Tuning an antibody Fv against the ribosomal silencing factor RsfS

The starting design is an antibody Fv that sits on the ribosomal silencing factor RsfS, using loops from both its heavy and light chains.

Target sequence: MKGKNDLELEKEVSSIVNIIEDKKGQDIKVYDMRGRSPFFDYSILCTGSSSRNIEAIASDIKKSLTNIRNVEGLEECNWVLIDGGDIIVSVFSKDAREYYQLDAFYSGVNGNQTEEEID

Starting design: VH: QITLKESGPTLVKPTQTLTLTCSFSGFSLDTDRVAVGWIRQPPGKALEWLALIYSFDDTVHTTSLKTRLTISKDTSKNQVVLTMTNMDPVDTATYYCARSPLLPSGLPRIFDIWGQGTTVTVSS VL: ELVLTQPPSVSAAPGQKVTISCSGSSSKIVLMLVSWYQQLPGTAPKLLIYDNKKRPSGIPDRFSGSKSGTSATLGITGLQTGDEADYYCGTNGGYDEPGVFGGGTELTVL

Computed backbone of the complex, before any changes:
Amino acid sequence: MKGKNDLELEKEVSSIVNIIEDKKGQDIKVYDMRGRSPFFDYSILCTGSSSRNIEAIASDIKKSLTNIRNVEGLEECNWVLIDGGDIIVSVFSKDAREYYQLDAFYSGVNGNQTEEEID
Amino acid sequence: QITLKESGPTLVKPTQTLTLTCSFSGFSLDTDRVAVGWIRQPPGKALEWLALIYSFDDTVHTTSLKTRLTISKDTSKNQVVLTMTNMDPVDTATYYCARSPLLPSGLPRIFDIWGQGTTVTVSS
Amino acid sequence: ELVLTQPPSVSAAPGQKVTISCSGSSSKIVLMLVSWYQQLPGTAPKLLIYDNKKRPSGIPDRFSGSKSGTSATLGITGLQTGDEADYYCGTNGGYDEPGVFGGGTELTVL
């Protein structure tokens, strides 16, 4: 049991998406990984336009999440990974997003398309 | 305590198929955020990344050997198996298996725990 | 495709400092997390540095890692004769991309 009911979890995902939009994050994708072998419920990916934009997005997400286990990549701002336990957030540069292929991973292998990719 | 140990033949003839087994303990390649990879090292030469299997069953193989390598797991036995077809004397090496913890994203991080290695000689 | 290039050998006296470079054949190394492994003679590799500069528990702080531009560096201060080994940099790739090791560097402590 990962700790939150579905409604509470979906509200937290929506809040994170709103933060990313407010900070002009681009190419926001929400991958619903519930019911799979993955170790979390949601993975949220977005692209920042610059190192400062990536840092700003990451900073605001850190303030919003109530259960942060770890934050990685802030010094380099190519891929900032925020581990919220049930929700994983990745703030990428464009080049890093293309390199790591997480969109392909979550879309094809472990994560099927979800309705929440649009919202 | 996390351990991995390689086993299999030490001598193989050219064209034969090599099967190596990695027996591990202290983690679950079914429920843990981990992967197991294979690396080889020809005598006096550099480490060569070969293949990796995720706890969620996906596999990755080095491009140059992709058609010759198969990697699989038996989680009930805590084993990973590497099969390499059409062995050649240039494949003589020490073969290691190693554990890779996964990032929260699910991607492999590094090889943190290695087996002792097993030396395979390919000779007529 | 990505090739990690290391000097084939380096040497220094006990107590001295040495650095070992790891250069990527493409700018992709800027995006990557670099690890470093020590291989003592006749033994399996051992993780020294991960995520460019982090040390696992039990690795002394005289081992350090950094990454700048297209190059990563392992630094070893206070060299000891027991540091004589081969050192490899490495990366693990993206989801469907194989990892890569550098060619290795033989450290001799004179």

Binder residues carry the prefix H: or L: for the heavy or light chain, and target residues carry none. Numbering is sequential along each chain and follows no antibody scheme. Every structure here is predicted, and every change in binding is computed from those structures rather than measured.

CDR-H3 covers a largely hydrophobic patch. H:Leu103, H:Ser105 and H:Leu107 gather around the target's Trp79, while H:Pro104 rests on Leu81, Asp83 and Ile88. From the other heavy loops, H:Arg33 meets Phe39 and H:Phe56 meets Phe105. The light chain lies along the helix bearing Tyr99 and Tyr100, and salt bridges link H:Arg109 to Glu72, L:Lys53 to Glu75 and L:Lys67 to Glu76. Each candidate is made from, and compared with, the best design so far, called the parent.

The first candidate has alanine in place of L:Val30, in CDR-L1, and scores above the parent. Both residues hydrogen-bond to Asn78 through their backbone, so the branched side chain appears dispensable. The contacts do not explain why the smaller one does better. The edit is carried forward.

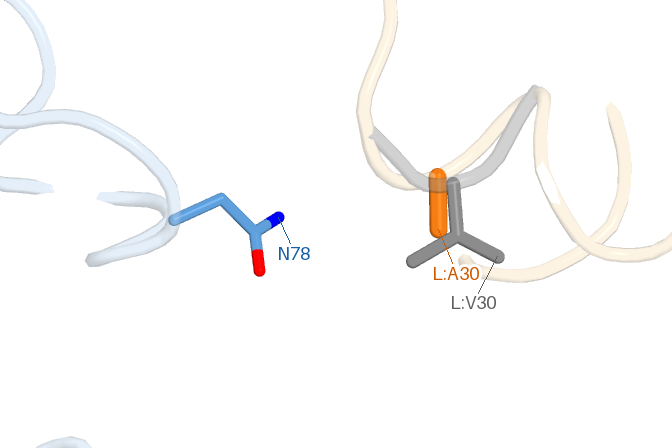
Alanine in place of L:Val30 beside Asn78, with the old side chain gray, the new one orange and the target residue blue. These views use one predicted model apiece and draw its polar contacts as dashes; the description keeps to bonds found in a majority of the models.

Tyrosine in place of H:Gly106, in CDR-H3, is computed to be strongly unfavorable. The glycine only grazes Phe105, and with tyrosine no reliable binding arrangement emerges, so there are no new contacts to interpret. Glycine takes little room and allows unusual backbone angles, either of which this loop may need. The parent stands.

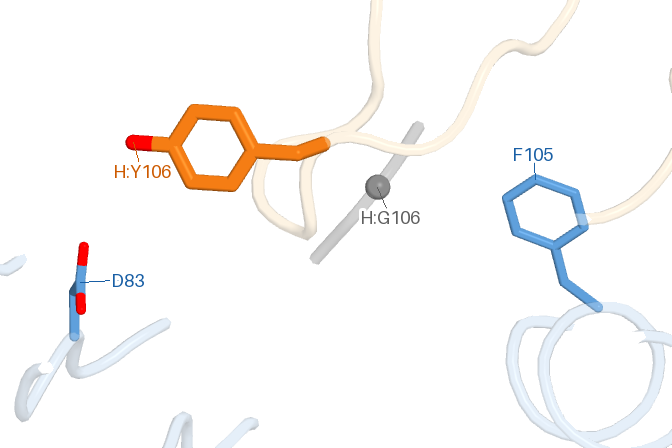
Tyrosine in place of H:Gly106, with the target's Asp83 and Phe105.

With arginine in place of H:Pro104, also in CDR-H3, the candidate scores about level with the parent. Arginine gives up proline's contacts with Leu81 and Ile88, forms a salt bridge with Asp83, and hydrogen-bonds to the backbone of Phe39 and Gly85. It also comes near the positive Arg69. The polar gains plausibly cancel against repulsion and lost packing, and proline stays.

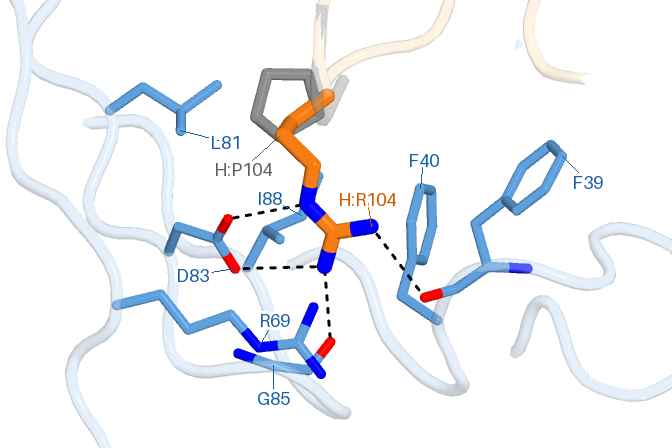
Arginine in place of H:Pro104, among Phe39, Arg69, Leu81, Asp83, Gly85 and Ile88.

Arginine in place of L:Leu31, in CDR-L1, scores far below the parent. Leucine nestles against Asn78 and the helical residues Asp95, Ala96 and Tyr99, while its backbone bonds to Tyr100. The arginine candidate cannot be placed on the target with confidence. A long, charged side chain probably fits poorly where a compact, nonpolar one sits, and the edit is dropped.

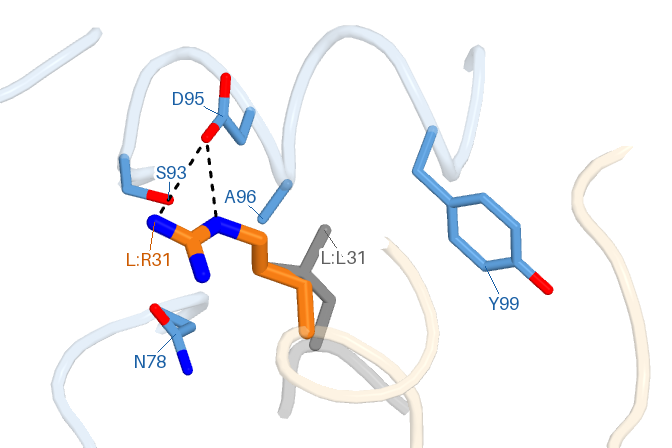
Arginine in place of L:Leu31, shown with Asn78, Asp95, Ala96 and Tyr99.

In CDR-H1, tyrosine in place of H:Arg33 is computed to be unfavorable. Arginine both leans on Phe39 and hydrogen-bonds to its backbone, whereas tyrosine keeps only the packing. Elsewhere, L:Leu31 loses touch with Tyr99. The ring seems a poor substitute for arginine's flexible reach toward the target backbone, so arginine remains.

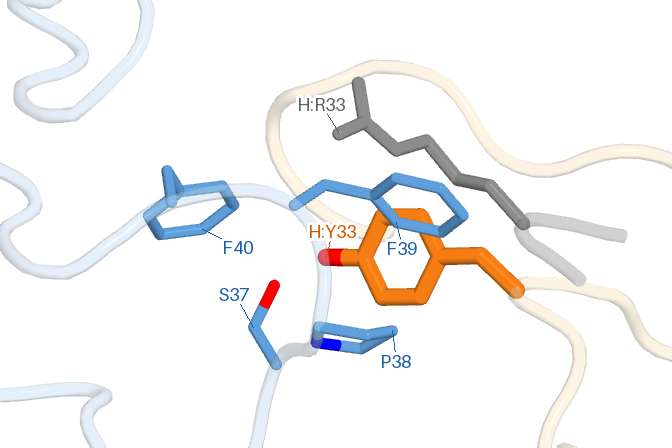
Tyrosine in place of H:Arg33, by the target segment from Ser37 to Phe40.

Asparagine in place of L:Asp96, in CDR-L3, is computed to be favorable. The aspartate makes only glancing contact with Gln101, and asparagine has no consistent partner in this candidate, so no new bond accounts for the gain. One possibility is that shedding a negative charge helps against a target rich in acidic residues. This candidate becomes the parent.

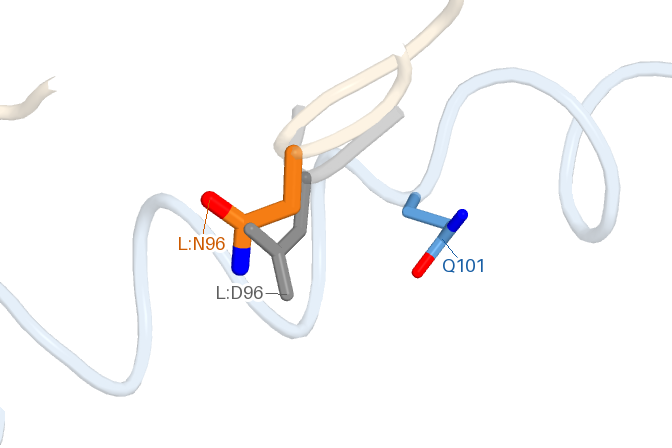
Asparagine in place of L:Asp96, with the target's Gln101.

A candidate with lysine in place of H:Ser105, in CDR-H3, scores far below the parent. Serine fits against Trp79 and Leu102, with a backbone hydrogen bond to the target's Tyr106. Lysine touches Trp79 and Leu81 but lacks that bond, and the Fv shifts, taking H:Leu103 off Trp79 and H:Pro104 off Leu81. The site apparently cannot house a long, charged residue without displacing its neighbors. Serine is kept.

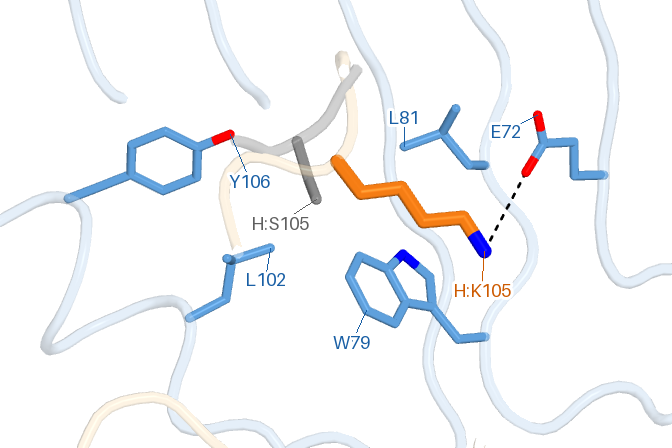
Lysine in place of H:Ser105, among the target's Glu72, Trp79, Leu81, Leu102 and Tyr106.

Aspartate in place of L:Leu31 is computed to be strongly unfavorable. It retains the backbone bond to Tyr100 and still touches Asp95 and Ala96, but covers less of the site and sets a negative charge beside Asp95. L:Lys28 also leaves Tyr99, and the salt bridge from L:Lys67 to Glu76 breaks. Since both charges fare badly here, the likely need is nonpolar packing, and leucine stays.

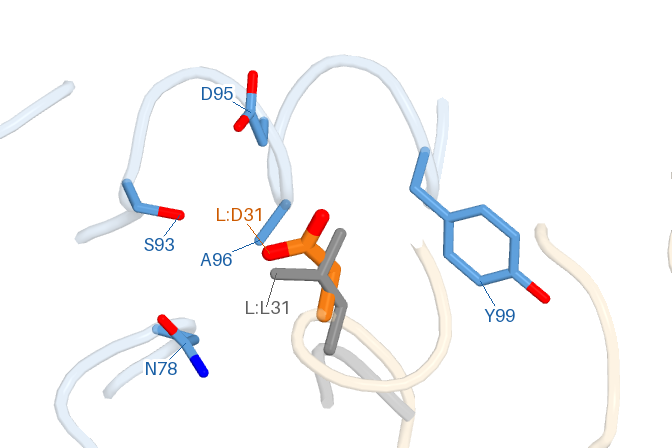
Aspartate in place of L:Leu31, shown with Asn78, Asp95, Ala96 and Tyr99.

Tyrosine in place of H:Gly106, now in a design carrying L:Asn96, scores below the parent. Where glycine just brushes Phe105, the ring lies against Phe39, Phe40 and Phe105, and the tyrosine hydrogen-bonds to Ser37. L:Glu97 also gains a bond to Gln101. These added contacts do not explain the decline, which may reflect strain in the loop. The edit is set aside.

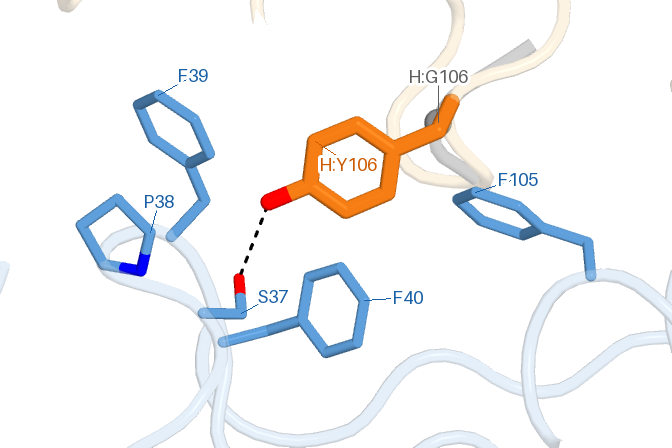
Tyrosine in place of H:Gly106, with Ser37, Phe39, Phe40 and Phe105.

In CDR-L2, glutamate in place of L:Lys53 is computed to be unfavorable. Lysine forms a salt bridge with Glu75, and reversing the charge leaves two acids side by side. H:Pro104 also loses contact with Ile88. Turning attraction into repulsion at this acidic loop is the simplest explanation, and lysine is retained.

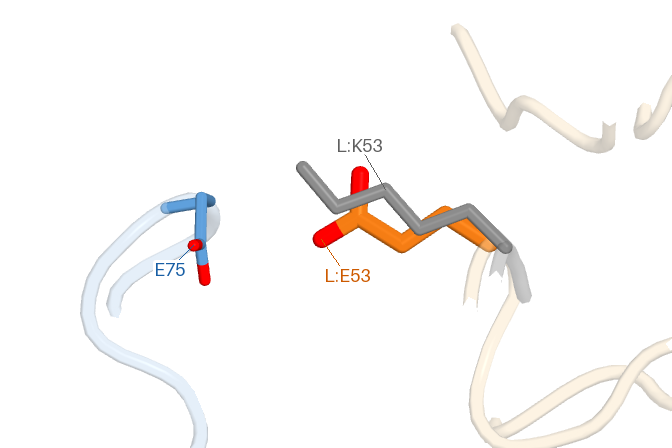
Glutamate in place of L:Lys53, with the target's Glu75.

Asparagine in place of L:Asp51, in the same CDR, scores below the parent. Aspartate sits near the like-charged Glu72, and asparagine replaces that apparent conflict with a hydrogen bond, while L:Tyr95 exchanges contact with Ala104 for Asn110. The local chemistry looks improved, so the contacts leave this result unexplained. Aspartate stays.

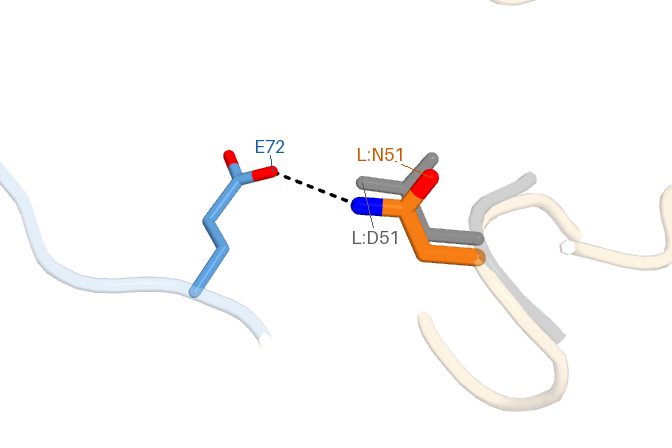
Asparagine in place of L:Asp51, with the target's Glu72.

With threonine in place of L:Tyr95, in CDR-L3, the candidate scores below the parent. The backbone-to-backbone bond with Tyr100 survives, and threonine adds bonds to the backbone of Tyr100 and Gln101. It still touches Phe105, as H:Leu107 now does, but Ala104 is no longer contacted and L:Lys67 loses its bridge to Glu76. The new bonds seem not to repay the loss of a broad aromatic surface and a salt bridge. Tyrosine remains.

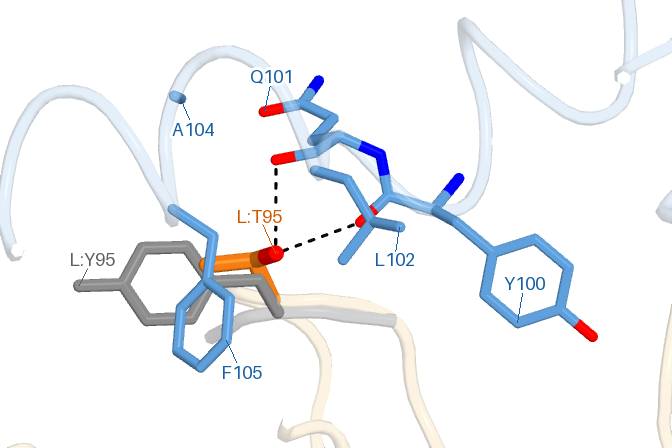
Threonine in place of L:Tyr95, among Tyr100, Gln101, Ala104 and Phe105.

Tyrosine in place of L:Glu97, also in CDR-L3, scores above the parent. Neither residue does much directly: glutamate skims Gln101, and tyrosine skims Tyr99. Nearby, however, L:Asn92 gains packing and a hydrogen bond with Tyr100, although H:Pro104 leaves Ile88, L:Lys28 leaves Tyr99 and L:Tyr95 leaves Gln101. The benefit may come from the loop settling differently, or from removing another negative charge. The edit is carried forward.

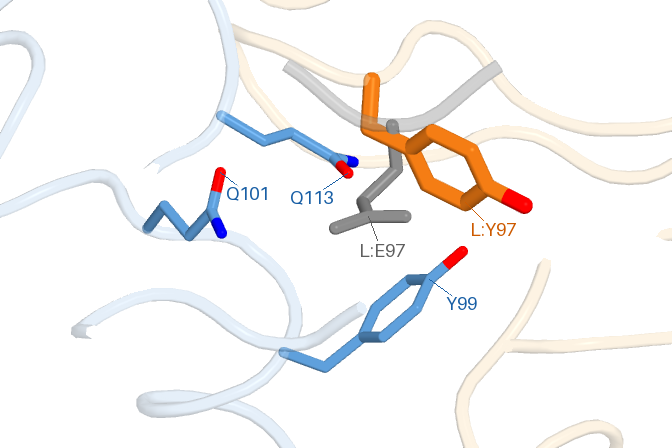
Tyrosine in place of L:Glu97, shown with Tyr99, Gln101 and Gln113.

In CDR-H2, leucine in place of H:Phe56 is computed to be unfavorable. Phenylalanine rests against Phe105, whereas leucine lies on Ser37 and Pro38. H:Tyr54 and H:Asp58 take up contact with Phe105 and H:Pro104 regains Ile88, but L:Asn92 loses its packing against Tyr100. The pairing of two phenylalanine rings appears hard to replace, and the parent is unchanged.

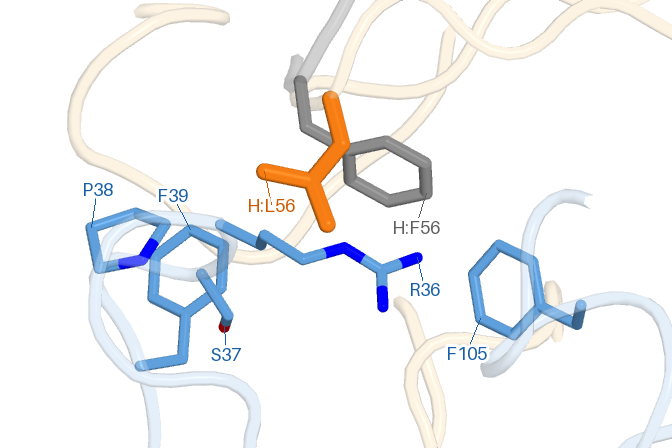
Leucine in place of H:Phe56, with Ser37, Pro38, Phe39 and Phe105.

Tyrosine in place of H:Gly106, this time with L:Tyr97 present, scores far below the parent. It again replaces glycine's faint contact with packing on Phe39, Phe40 and Phe105, and it both touches and bonds to Ser37. However, H:Arg33 loses its hydrogen bond to the Phe39 backbone. Poor results in three parents suggest that the loop needs glycine's small size or flexibility, and glycine is kept.

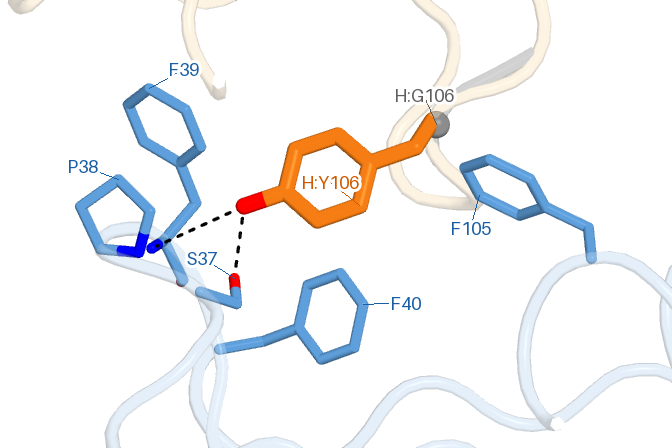
Tyrosine in place of H:Gly106, by Phe105 and the segment from Ser37 to Phe40.

The best design overall has alanine in place of L:Val30, asparagine in place of L:Asp96 and tyrosine in place of L:Glu97. It scores far above the starting design, and its interface is predicted with confidence. In this complex L:Asn96 touches and hydrogen-bonds to Glu117, a partnership that is not evident when the edit first appears.

Final design: VH: QITLKESGPTLVKPTQTLTLTCSFSGFSLDTDRVAVGWIRQPPGKALEWLALIYSFDDTVHTTSLKTRLTISKDTSKNQVVLTMTNMDPVDTATYYCARSPLLPSGLPRIFDIWGQGTTVTVSS VL: ELVLTQPPSVSAAPGQKVTISCSGSSSKIALMLVSWYQQLPGTAPKLLIYDNKKRPSGIPDRFSGSKSGTSATLGITGLQTGDEADYYCGTNGGYNYPGVFGGGTELTVL

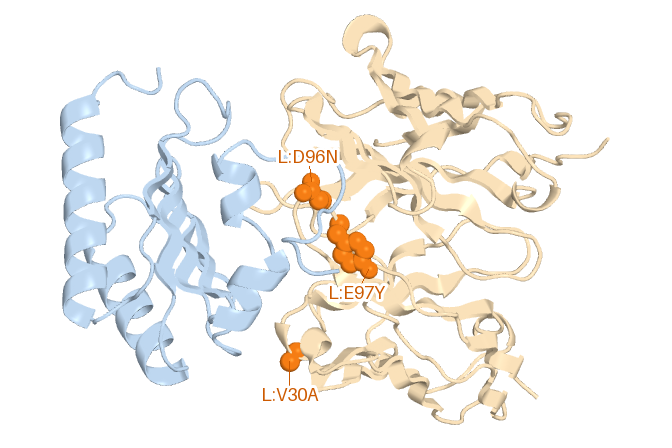
The whole final complex, with the target pale blue, the binder pale orange and the side chains that differ from the start as orange spheres.

For this target, the predictions favor a compact, mostly nonpolar CDR-H3 over Trp79, Leu81 and Leu102, with H:Leu103 and H:Leu107 flanking the small H:Ser105 and H:Gly106. Position H:104 accepts either proline or arginine. They also favor aromatic rings at H:56 and L:95 against Phe105, leucine at L:31 against the helix, and arginine at H:33 to reach the Phe39 backbone. Positive side chains at H:109, L:53 and L:67 complement Glu72, Glu75 and Glu76, though only L:53 is tested directly.

The computed gains lie where side chains make little direct contact: a small residue at L:30 and neutral ones at L:96 and L:97. That preference for neutrality does not extend to L:Asp51, which scores above asparagine despite its acidic neighbor. The predictions argue against bulk at H:105 or H:106, either charge at L:31, an acid facing Glu75, and giving up the rings around Phe105, even when the replacement brings new contacts.